Redesigning an antibody Fv against a head-to-tail stopper

The surface this antibody covers is mostly strand, edged by loops. Down its middle runs a greasy strip of valines, prolines and a leucine, with acidic and basic side chains set among them. A binder here has to bury the grease and also answer the charges. The target is a head-to-tail stopper from Nocardioides sp. JQ2195, and the binder is an antibody Fv, a heavy and a light variable domain. Every structure and every outcome below was computed; nothing was measured at the bench.

Target sequence: MRRIVVTHVQVTETTDDYGNTVTVETPVDVPRCLLAPRSSTERTDPHSPAVISGSQLYMPARSTPPAPADYFLIDGKRYDAEGEPGVWPGRGIEVAVKHIP

Starting design, heavy then light: VH: EVQLQESGPSLVKPSQTLSLTCSVTGDSVTRYRWSWIRKFPGNKLEYMGYIFVSGSTYYHPSLKSRISITRDTSKNQYYLQLNSVTTEDTATYYCARQRLEYWGQGTSVTVSS VL: DIVLTQSPATLSVTPGDSVSLSCRASQSVGEDVHWYQQKSHESPRLLIKYTDMLESGIPSRFSGSGSGTDFTLSINSVETEDFGMYFCQQVKTLPSTFGGGTKLEIK

This is the structural model for those sequences.
């Protein structure tokens, strides 16, 4: 399985001098990630291929887990996190992600 | 396939503004980090800055007062503007994608009276 | 700014030799070093990203190693097409910086 570089876009919100919400996006490249499809096992049509309902992103243990507003760019495609990241100290971080068209 | 092509003047006078265009085919300028890099005489490379997916930019601190990187998504192009040039800005200018895996061919710019 | 020092400045070899090119950073950059090849009249070409991740389409005779401040690009059995300039780049700390290059030339 080939390891990839993923861009973790860290999103923070701050307030300007006029009280407006301002979004700041900080792209952080994360090498040595794995992206695997997350197939649905609940098929109702045996003649159709399994539906790929999302992906699982595996990040090195030293990576920053995604905050709720963060997203990922993988080969120019946006992926949003689904649910809380799984943090495995010393082993890695796993994040369920969904491609956003 | 992804291709990048720089265009612009090859000669600029001191104190003028250098304006370069990077034309992108095979990709969208809204999907990646798009960079400008220059190579000085003597093989010294400098990372000048980028424009990110969101349209936000990063500039090398030494250039921040006089550099601008912009894009036109309808033309699938992004641009370098460097104000108040001196002979020290003489270089070959490259555009490049994301982690610099695709580069344009480079355009040689001389700043001279 | 993080300074990258490449050595040697010039490396003269015969095709078939195996070589190592050095890149040393003025402070730790973790594993965040890329390597580029640039031949005469061509644009730089990404060879290796993040110390040891070989870019797609790059021959397996290229490999990278190191961490912290000391990094190496290795070419196993140099071919005639490999002669040219080699640059390292750190991507840990903005501004990203490049080394001064090593010229690989035929003996």
């Amino acid at each position: 399985m080939r390891r990839i570089v993923v861009t973790h876009v860290q999103v923070t919100e701050t307030t300007d001098d006029y009280g407006n919400t301002v979004t700041v996006e900080t792209p952080v490249d994360v090498p040595r990630c794995l992206l695997a499809p997350r197939s649905s096992t609940e098929r109702t049509d045996p003649h159709s291929p399994a539906v790929i309902s999302g992906s699982q992103l595996y990040m090195p243990a030293r990576s920053t887990p995604p905050a709720p507003a963060d997203y990922f760019l993988i080969d120019g495609k946006r992926y949003d996190a689904e649910g809380e990241p799984g943090v495995w100290p010393g082993r890695g971080i796993e994040v369920a992600v969904k491609h956003i068209p | 396939e992804v291709q990048l092509q720089e265009s612009g003047p090859s000669l600029v006078k001191p104190s003028q503004t250098l304006s370069l265009t990077c034309s992108v085919t095979g990709d969208s300028v809204t999907r990646y980090r798009w960079s400008w890099i220059r190579k000085f005489p003597g093989n010294k490379l400098e990372y000048m800055g980028y424009i990110f997916v969101s349209g936000s930019t990063y500039y090398h601190p030494s250039l921040k007062s006089r550099i601008s990187i912009t894009r036109d998504t309808s033309k699938n192009q992004y641009y370098l503007q460097l104000n108040s040039v001196t002979t020290e800005d003489t270089a070959t200018y490259y555009c490049a994608r994301q982690r610099l895996e695709y580069w344009g061919q480079g355009t040689s710019v001389t700043v001279s009276s | 700014d993080i300074v990258l020092t490449q050595s040697p400045a010039t490396l003269s070899v015969t095709p078939g030799d195996s070589v190592s090119l050095s890149c040393r950073a003025s402070q730790s950059v973790g594993e965040d070093v890329h390597w580029y090849q640039q031949k005469s009249h061509e644009s730089p070409r990404l060879l290796i990203k993040y110390t040891d991740m070989l870019e797609s389409g790059i021959p397996s005779r290229f490999s990278g190693s190191g961490s912290g401040t000391d990094f190496t690009l290795s070419i196993n059995s140099v071919e005639t097409e490999d002669f040219g300039m080699y640059f390292c780049q750190q991507v840990k700390t903005l501004p990203s910086t490049f080394g001064g290059g090593t010229k690989l030339e035929i003996k």

Residues are numbered sequentially along each chain, not by an antibody scheme. In the starting model, heavy Phe52 and Val53 covered the target's Leu73, and Phe52 also reached Val9 and Pro27. Heavy Arg33 and Arg99 formed salt bridges with target Asp29, while light Glu31 and Asp52 did the same with target Arg32. Light Tyr50 and Met53 lay over target Val5, and heavy Tyr32 gripped the loop at target Asp75 and Gly76. Each variant below was built on the incumbent, the best design up to that point.

1. The first variant carried two heavy-chain edits in the first CDR, V29I and R31D. Binding to the target rose, per the model, and both edits were carried forward. Residue 29 had no steady target contact before or after. Arg31 had hydrogen-bonded to the backbone of target Gly76 and packed against it; Asp31 kept only the packing. Elsewhere, light Glu31 gained a salt bridge with target Arg62, and heavy Gln98 lost its hydrogen bond to target Thr7. The contacts at the edited positions don't explain the gain, and the two edits can't be separated.

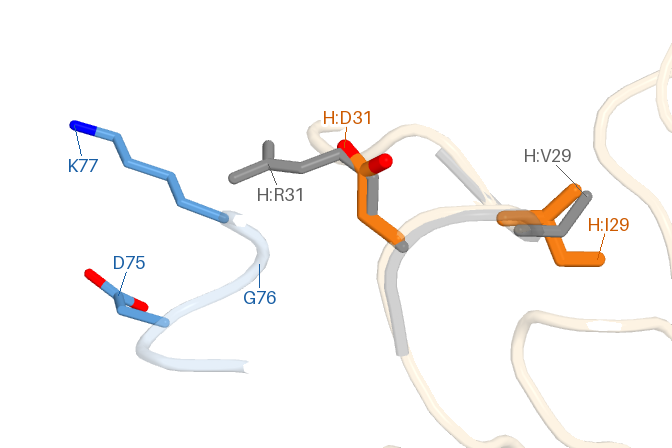
Heavy R31D and V29I near target Asp75, Gly76 and Lys77, with the old side chains in gray, the new ones in orange and the target's residues in blue. The close-ups each come from a single predicted structure, whose polar contacts are dashed; only those that persist from model to model count as bonds in the text.

2. Next came heavy D31S in the first CDR with heavy R99K in the third. For this binder, the pair was predicted to hinder binding badly, and the incumbent stayed. Ser31 still packed on target Gly76. Arg99 had packed on target Val5 and Asp29, bonded to Thr7 and to the backbone of Val5, and paired its charge with Asp29; Lys99 kept only the packing on Val5. Lysine has the same charge as arginine but fewer polar groups to bond with, which may have contributed. With two edits together, the blame can't be assigned.

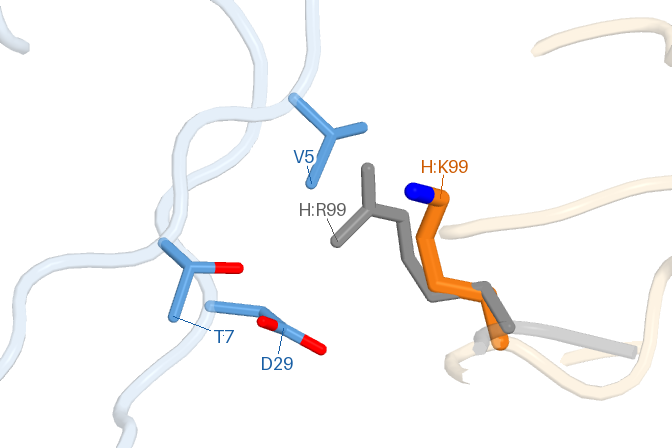
Heavy R99K beside target Val5, Thr7 and Asp29.

3. This variant paired heavy R99M with light Y50F, in the light chain's second CDR. Against the target, it was predicted to perform better than the incumbent, and it took that place. Met99 gave up arginine's polar contacts and kept its packing on target Val5. Phe50 still covered Val5 and Pro31, added contact with Asp29, and kept its backbone hydrogen bond to Arg32. Heavy Gln98 regained its bond to Thr7, and light Met53 now reached Pro31. Two less polar side chains beside a valine and a proline make chemical sense, though how much each contributed is unknown.

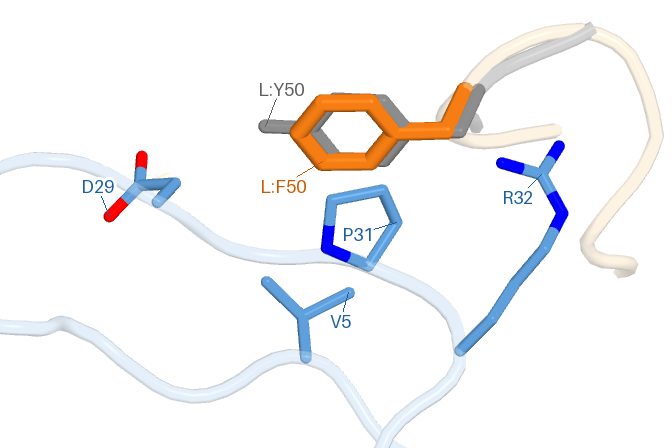
Light Y50F over target Val5, Asp29, Pro31 and Arg32.

4. Light E31L, in the first light CDR, was tried with light F50Y, which put the tyrosine back. Binding to the target dropped, per the model, so neither edit was kept. Glu31 had formed salt bridges with target Arg32 and Arg62; Leu31 made only slight contact with Arg32. Tyr50 lost the packing on Asp29 but kept Val5, Pro31 and the backbone bond to Arg32. The likelier culprit is the leucine, which has no charge to offer two arginines, but this variant alone doesn't prove it.

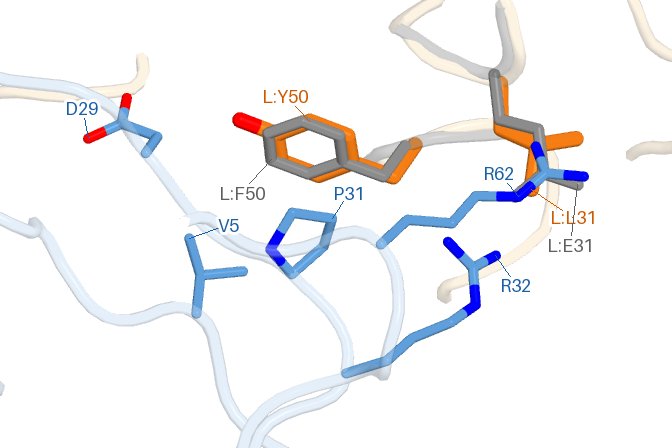
Light F50Y and E31L near target Val5, Asp29, Pro31, Arg32 and Arg62.

5. Heavy Y32K, in the first CDR, came with light S56W, at the edge of the second. For this binder, the combination was predicted to hinder binding, and the incumbent remained. Tyr32 had hydrogen-bonded to target Asp75, both side chain and backbone, and packed on Asp75 and Gly76. Lys32 held none of that steadily, despite a charge opposite to the aspartate's. Residue 56 had only grazed target Arg2, and Trp56 made no steady contact. Losing the hold on the loop is a plausible reason, with the tryptophan's share unresolved.

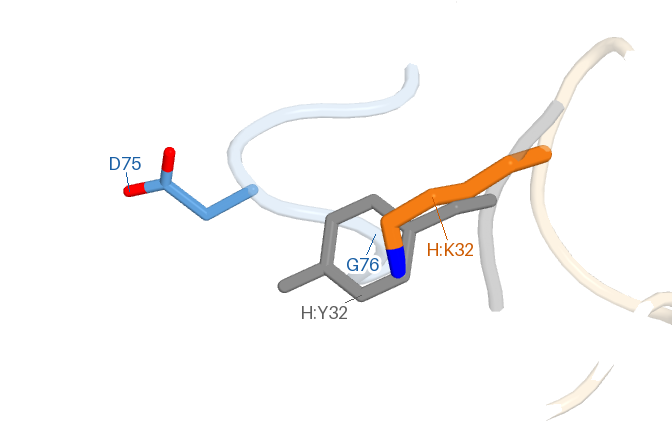
Heavy Y32K at the target loop containing Asp75 and Gly76.

6. Light F50Y returned, this time with light S56Q. Against the target, this variant was predicted to perform on a par with the incumbent, which was kept. Tyr50 again lost contact with Asp29 while holding Val5, Pro31 and the backbone bond to Arg32. Gln56, like the serine before it, only brushed Arg2. The simplest reading is that a ring at position 50 matters more than whether it carries a hydroxyl.

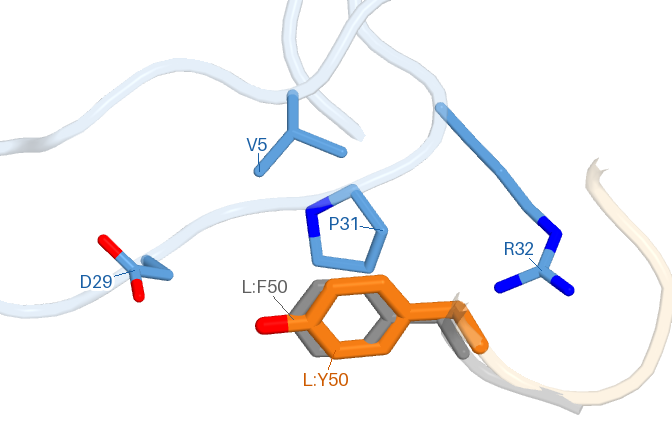
Light F50Y against target Val5, Asp29, Pro31 and Arg32.

7. Light P95S changed a single residue in the third light CDR. Binding to the target held steady, per the model, and the edit was not carried forward. Neither the proline nor the serine had a steady contact with the target, so there was little at the interface for the swap to disturb.

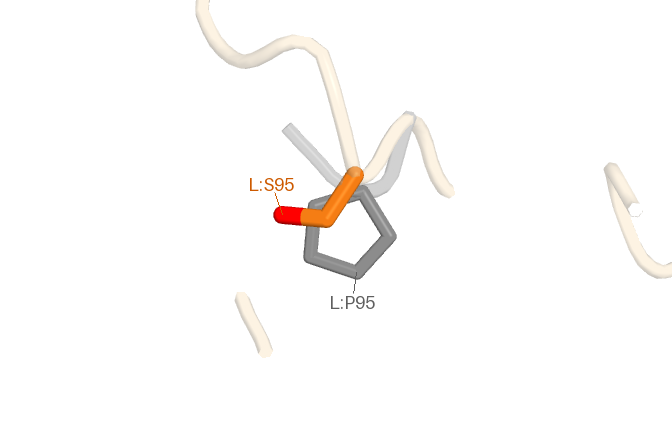
Light P95S, with no target residue close enough to be drawn.

8. Heavy T30K, in the first CDR, was combined with light F50Y. For this binder, the pair was predicted to be neutral, and the incumbent stood. Residue 30 had no steady target contact as threonine or as lysine. Tyr50 behaved as before, keeping everything but the packing on Asp29. Nearby, heavy Phe52 picked up contact with target Thr7 as heavy Gln98 lost its hydrogen bond there. A positive charge that meets nothing on the target would be expected to change little.

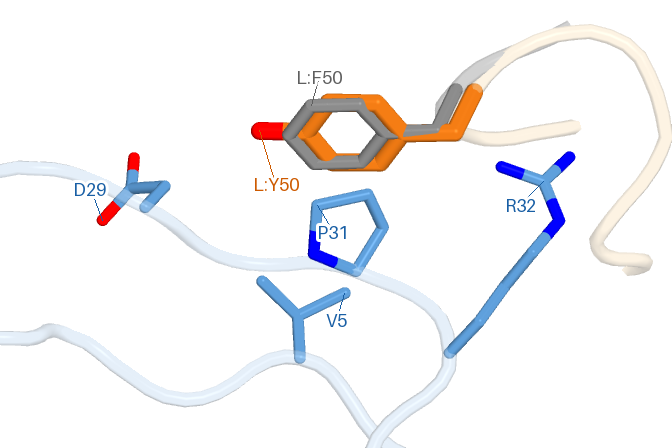
Light F50Y, seen with target Val5, Asp29, Pro31 and Arg32.

9. Light D52Y was a lone edit in the second light CDR. Against the target, the tyrosine form was predicted to perform worse than the incumbent, and it was dropped. Asp52 had formed a salt bridge with target Arg32; Tyr52 packed on that arginine instead. An aromatic ring can sit well against arginine, but here it seems not to have made up for the lost negative charge.

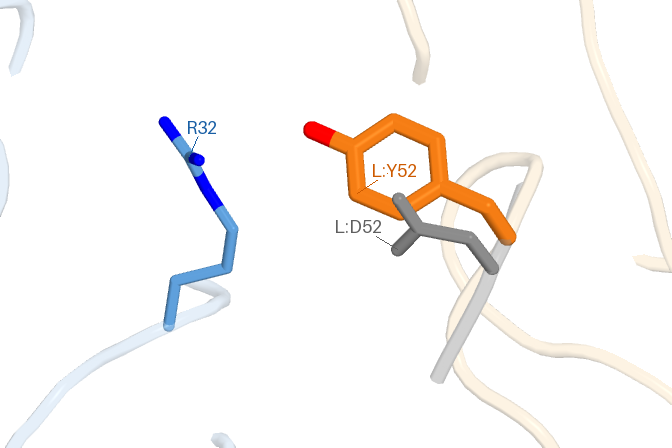
Light D52Y facing target Arg32.

10. Heavy Q98D, again a single edit, fell in the third heavy CDR. Binding to the target rose, per the model, and Asp98 joined the incumbent. Gln98 had hydrogen-bonded to target Thr7, whereas Asp98 made no steady contact at all. The edit gets the credit because it was alone, but the contacts don't show why it helped. It does suggest that the bond to Thr7 was worth little.

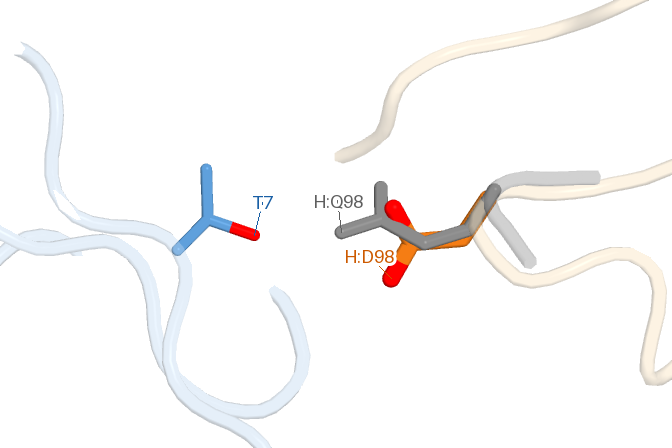
Heavy Q98D near target Thr7.

11. Heavy F52Y added one hydroxyl in the second heavy CDR. For this binder, the edit was predicted to hinder binding severely, and phenylalanine stayed. Phe52 had packed on target Val9, Pro27 and Leu73. Tyr52 kept only Pro27 and gained a hydrogen bond to Glu25. Heavy Asp31 also shifted from Gly76 to Lys77, and heavy Tyr32 formed a backbone-to-backbone bond with Gly76. The probable reason is that a polar group suits this greasy pocket poorly, and one new hydrogen bond didn't repay the lost packing.

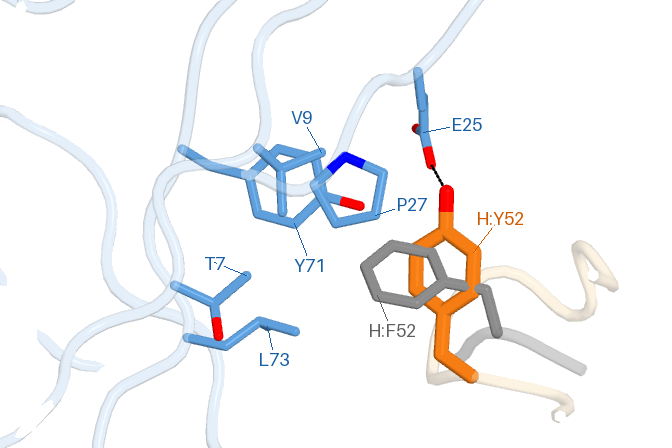
Heavy F52Y among target Thr7, Val9, Glu25, Pro27, Tyr71 and Leu73.

12. Heavy D31Y was paired with light F50S. Against the target, this variant was predicted to perform far worse than the incumbent, and both edits were discarded. Tyr31 left target Gly76 and packed on Lys77. Ser50 kept Pro31 and the backbone bond to Arg32 but lost Val5 and Asp29. Serine is too small to cover what a ring covers, which may account for much of the loss, though the tyrosine could share the blame.

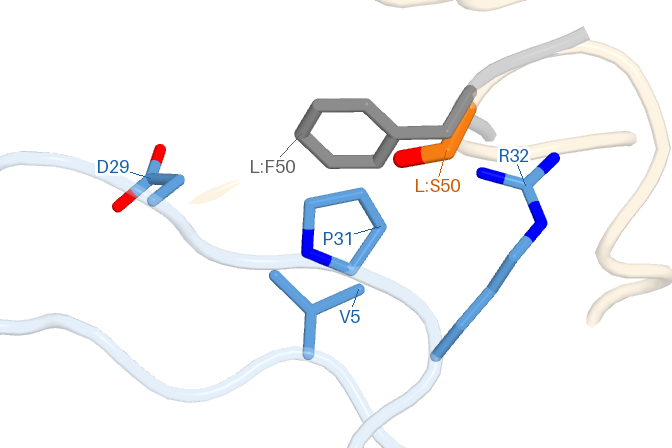
Light F50S beside target Val5, Asp29, Pro31 and Arg32.

13. The same two positions changed again, to heavy D31R and light F50H. Binding to the target held steady, per the model, and the incumbent was kept. Arg31 restored the hydrogen bond to the backbone of Gly76 and still packed there. His50 kept Val5, Pro31 and the backbone bond to Arg32, losing only Asp29. Histidine is also a flat ring, which fits the idea that shape counts at position 50, although one edit could be masking the other.

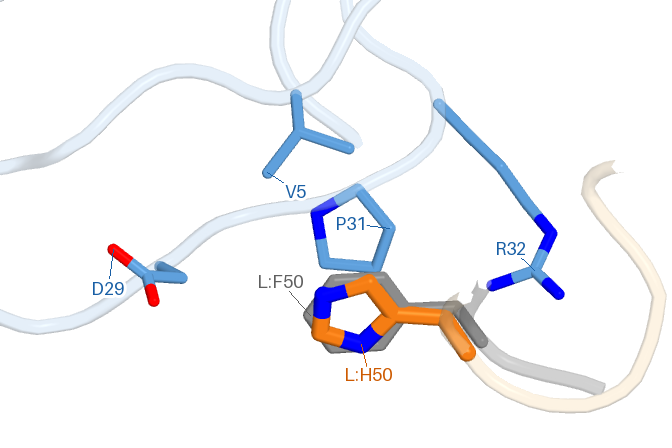
Light F50H over target Val5, Asp29, Pro31 and Arg32.

14. Heavy Y32I came with heavy S54N, in the second CDR. For this binder, the two together were predicted to be neutral, so neither was adopted. Ile32 lost tyrosine's hydrogen bonds but still packed on target Asp75 and Gly76. Asn54 packed on Glu25, where Ser54 had hydrogen-bonded. Heavy Glu101 also ended up close to Asp75, a like charge. Set beside the earlier lysine, this hints that covering the loop matters more than bonding to it.

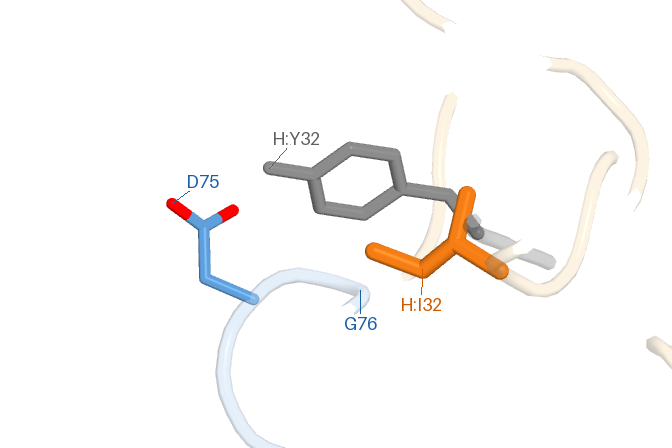
Heavy Y32I at target Asp75 and Gly76.

15. Heavy M99K was made alone. Against the target, it was predicted to perform on a par with the incumbent, and methionine stayed. Met99 had packed on target Val5 and Asp29. Lys99 did the same and added a hydrogen bond to Thr7 and a salt bridge with Asp29. Those extra polar contacts brought no predicted gain, perhaps because heavy Arg33 already paired with Asp29.

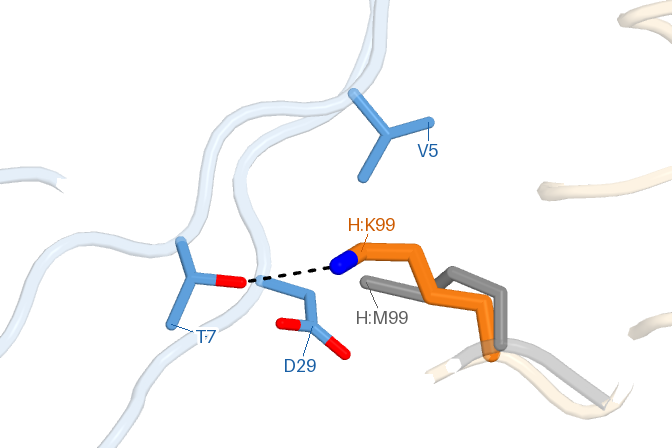
Heavy M99K near target Val5, Thr7 and Asp29.

The best design overall was therefore the incumbent set by heavy Q98D. It differs from the start by heavy V29I, R31D, Q98D and R99M and light Y50F, and its predicted binding is far better than the starting design's.

Final design, heavy then light: VH: EVQLQESGPSLVKPSQTLSLTCSVTGDSITDYRWSWIRKFPGNKLEYMGYIFVSGSTYYHPSLKSRISITRDTSKNQYYLQLNSVTTEDTATYYCARDMLEYWGQGTSVTVSS VL: DIVLTQSPATLSVTPGDSVSLSCRASQSVGEDVHWYQQKSHESPRLLIKFTDMLESGIPSRFSGSGSGTDFTLSINSVETEDFGMYFCQQVKTLPSTFGGGTKLEIK

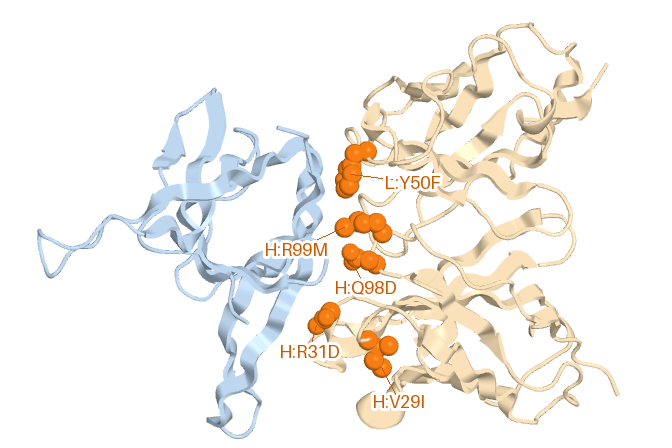
The whole final complex, with the target in pale blue, the binder in pale orange and the side chains that differ from the start as orange spheres.

What does this target want from a binder? The predictions favor a purely greasy aromatic at heavy 52, over Val9, Pro27 and Leu73; even tyrosine was costly there. At light 50 they favor a ring over Val5 and Pro31. Phenylalanine, tyrosine and histidine all seemed workable, while serine appeared only in a poor pair. Target Arg32 calls for negative charge: aspartate at light 52, where the evidence is clean, and probably glutamate at light 31, which was tested only alongside another edit.

At heavy 32, the predictions favor a side chain that covers Asp75 and Gly76, such as tyrosine or perhaps isoleucine, and lysine looks like a poor choice. Heavy 99 accepts methionine or lysine in the final setting, so a second positive charge near Asp29 seems optional. Aspartate is favored at heavy 98 for reasons the contacts don't reveal. Heavy 31 remains unsettled, since it never changed alone. The broader lesson is to protect the greasy packing and the charges facing Arg32 before chasing extra hydrogen bonds.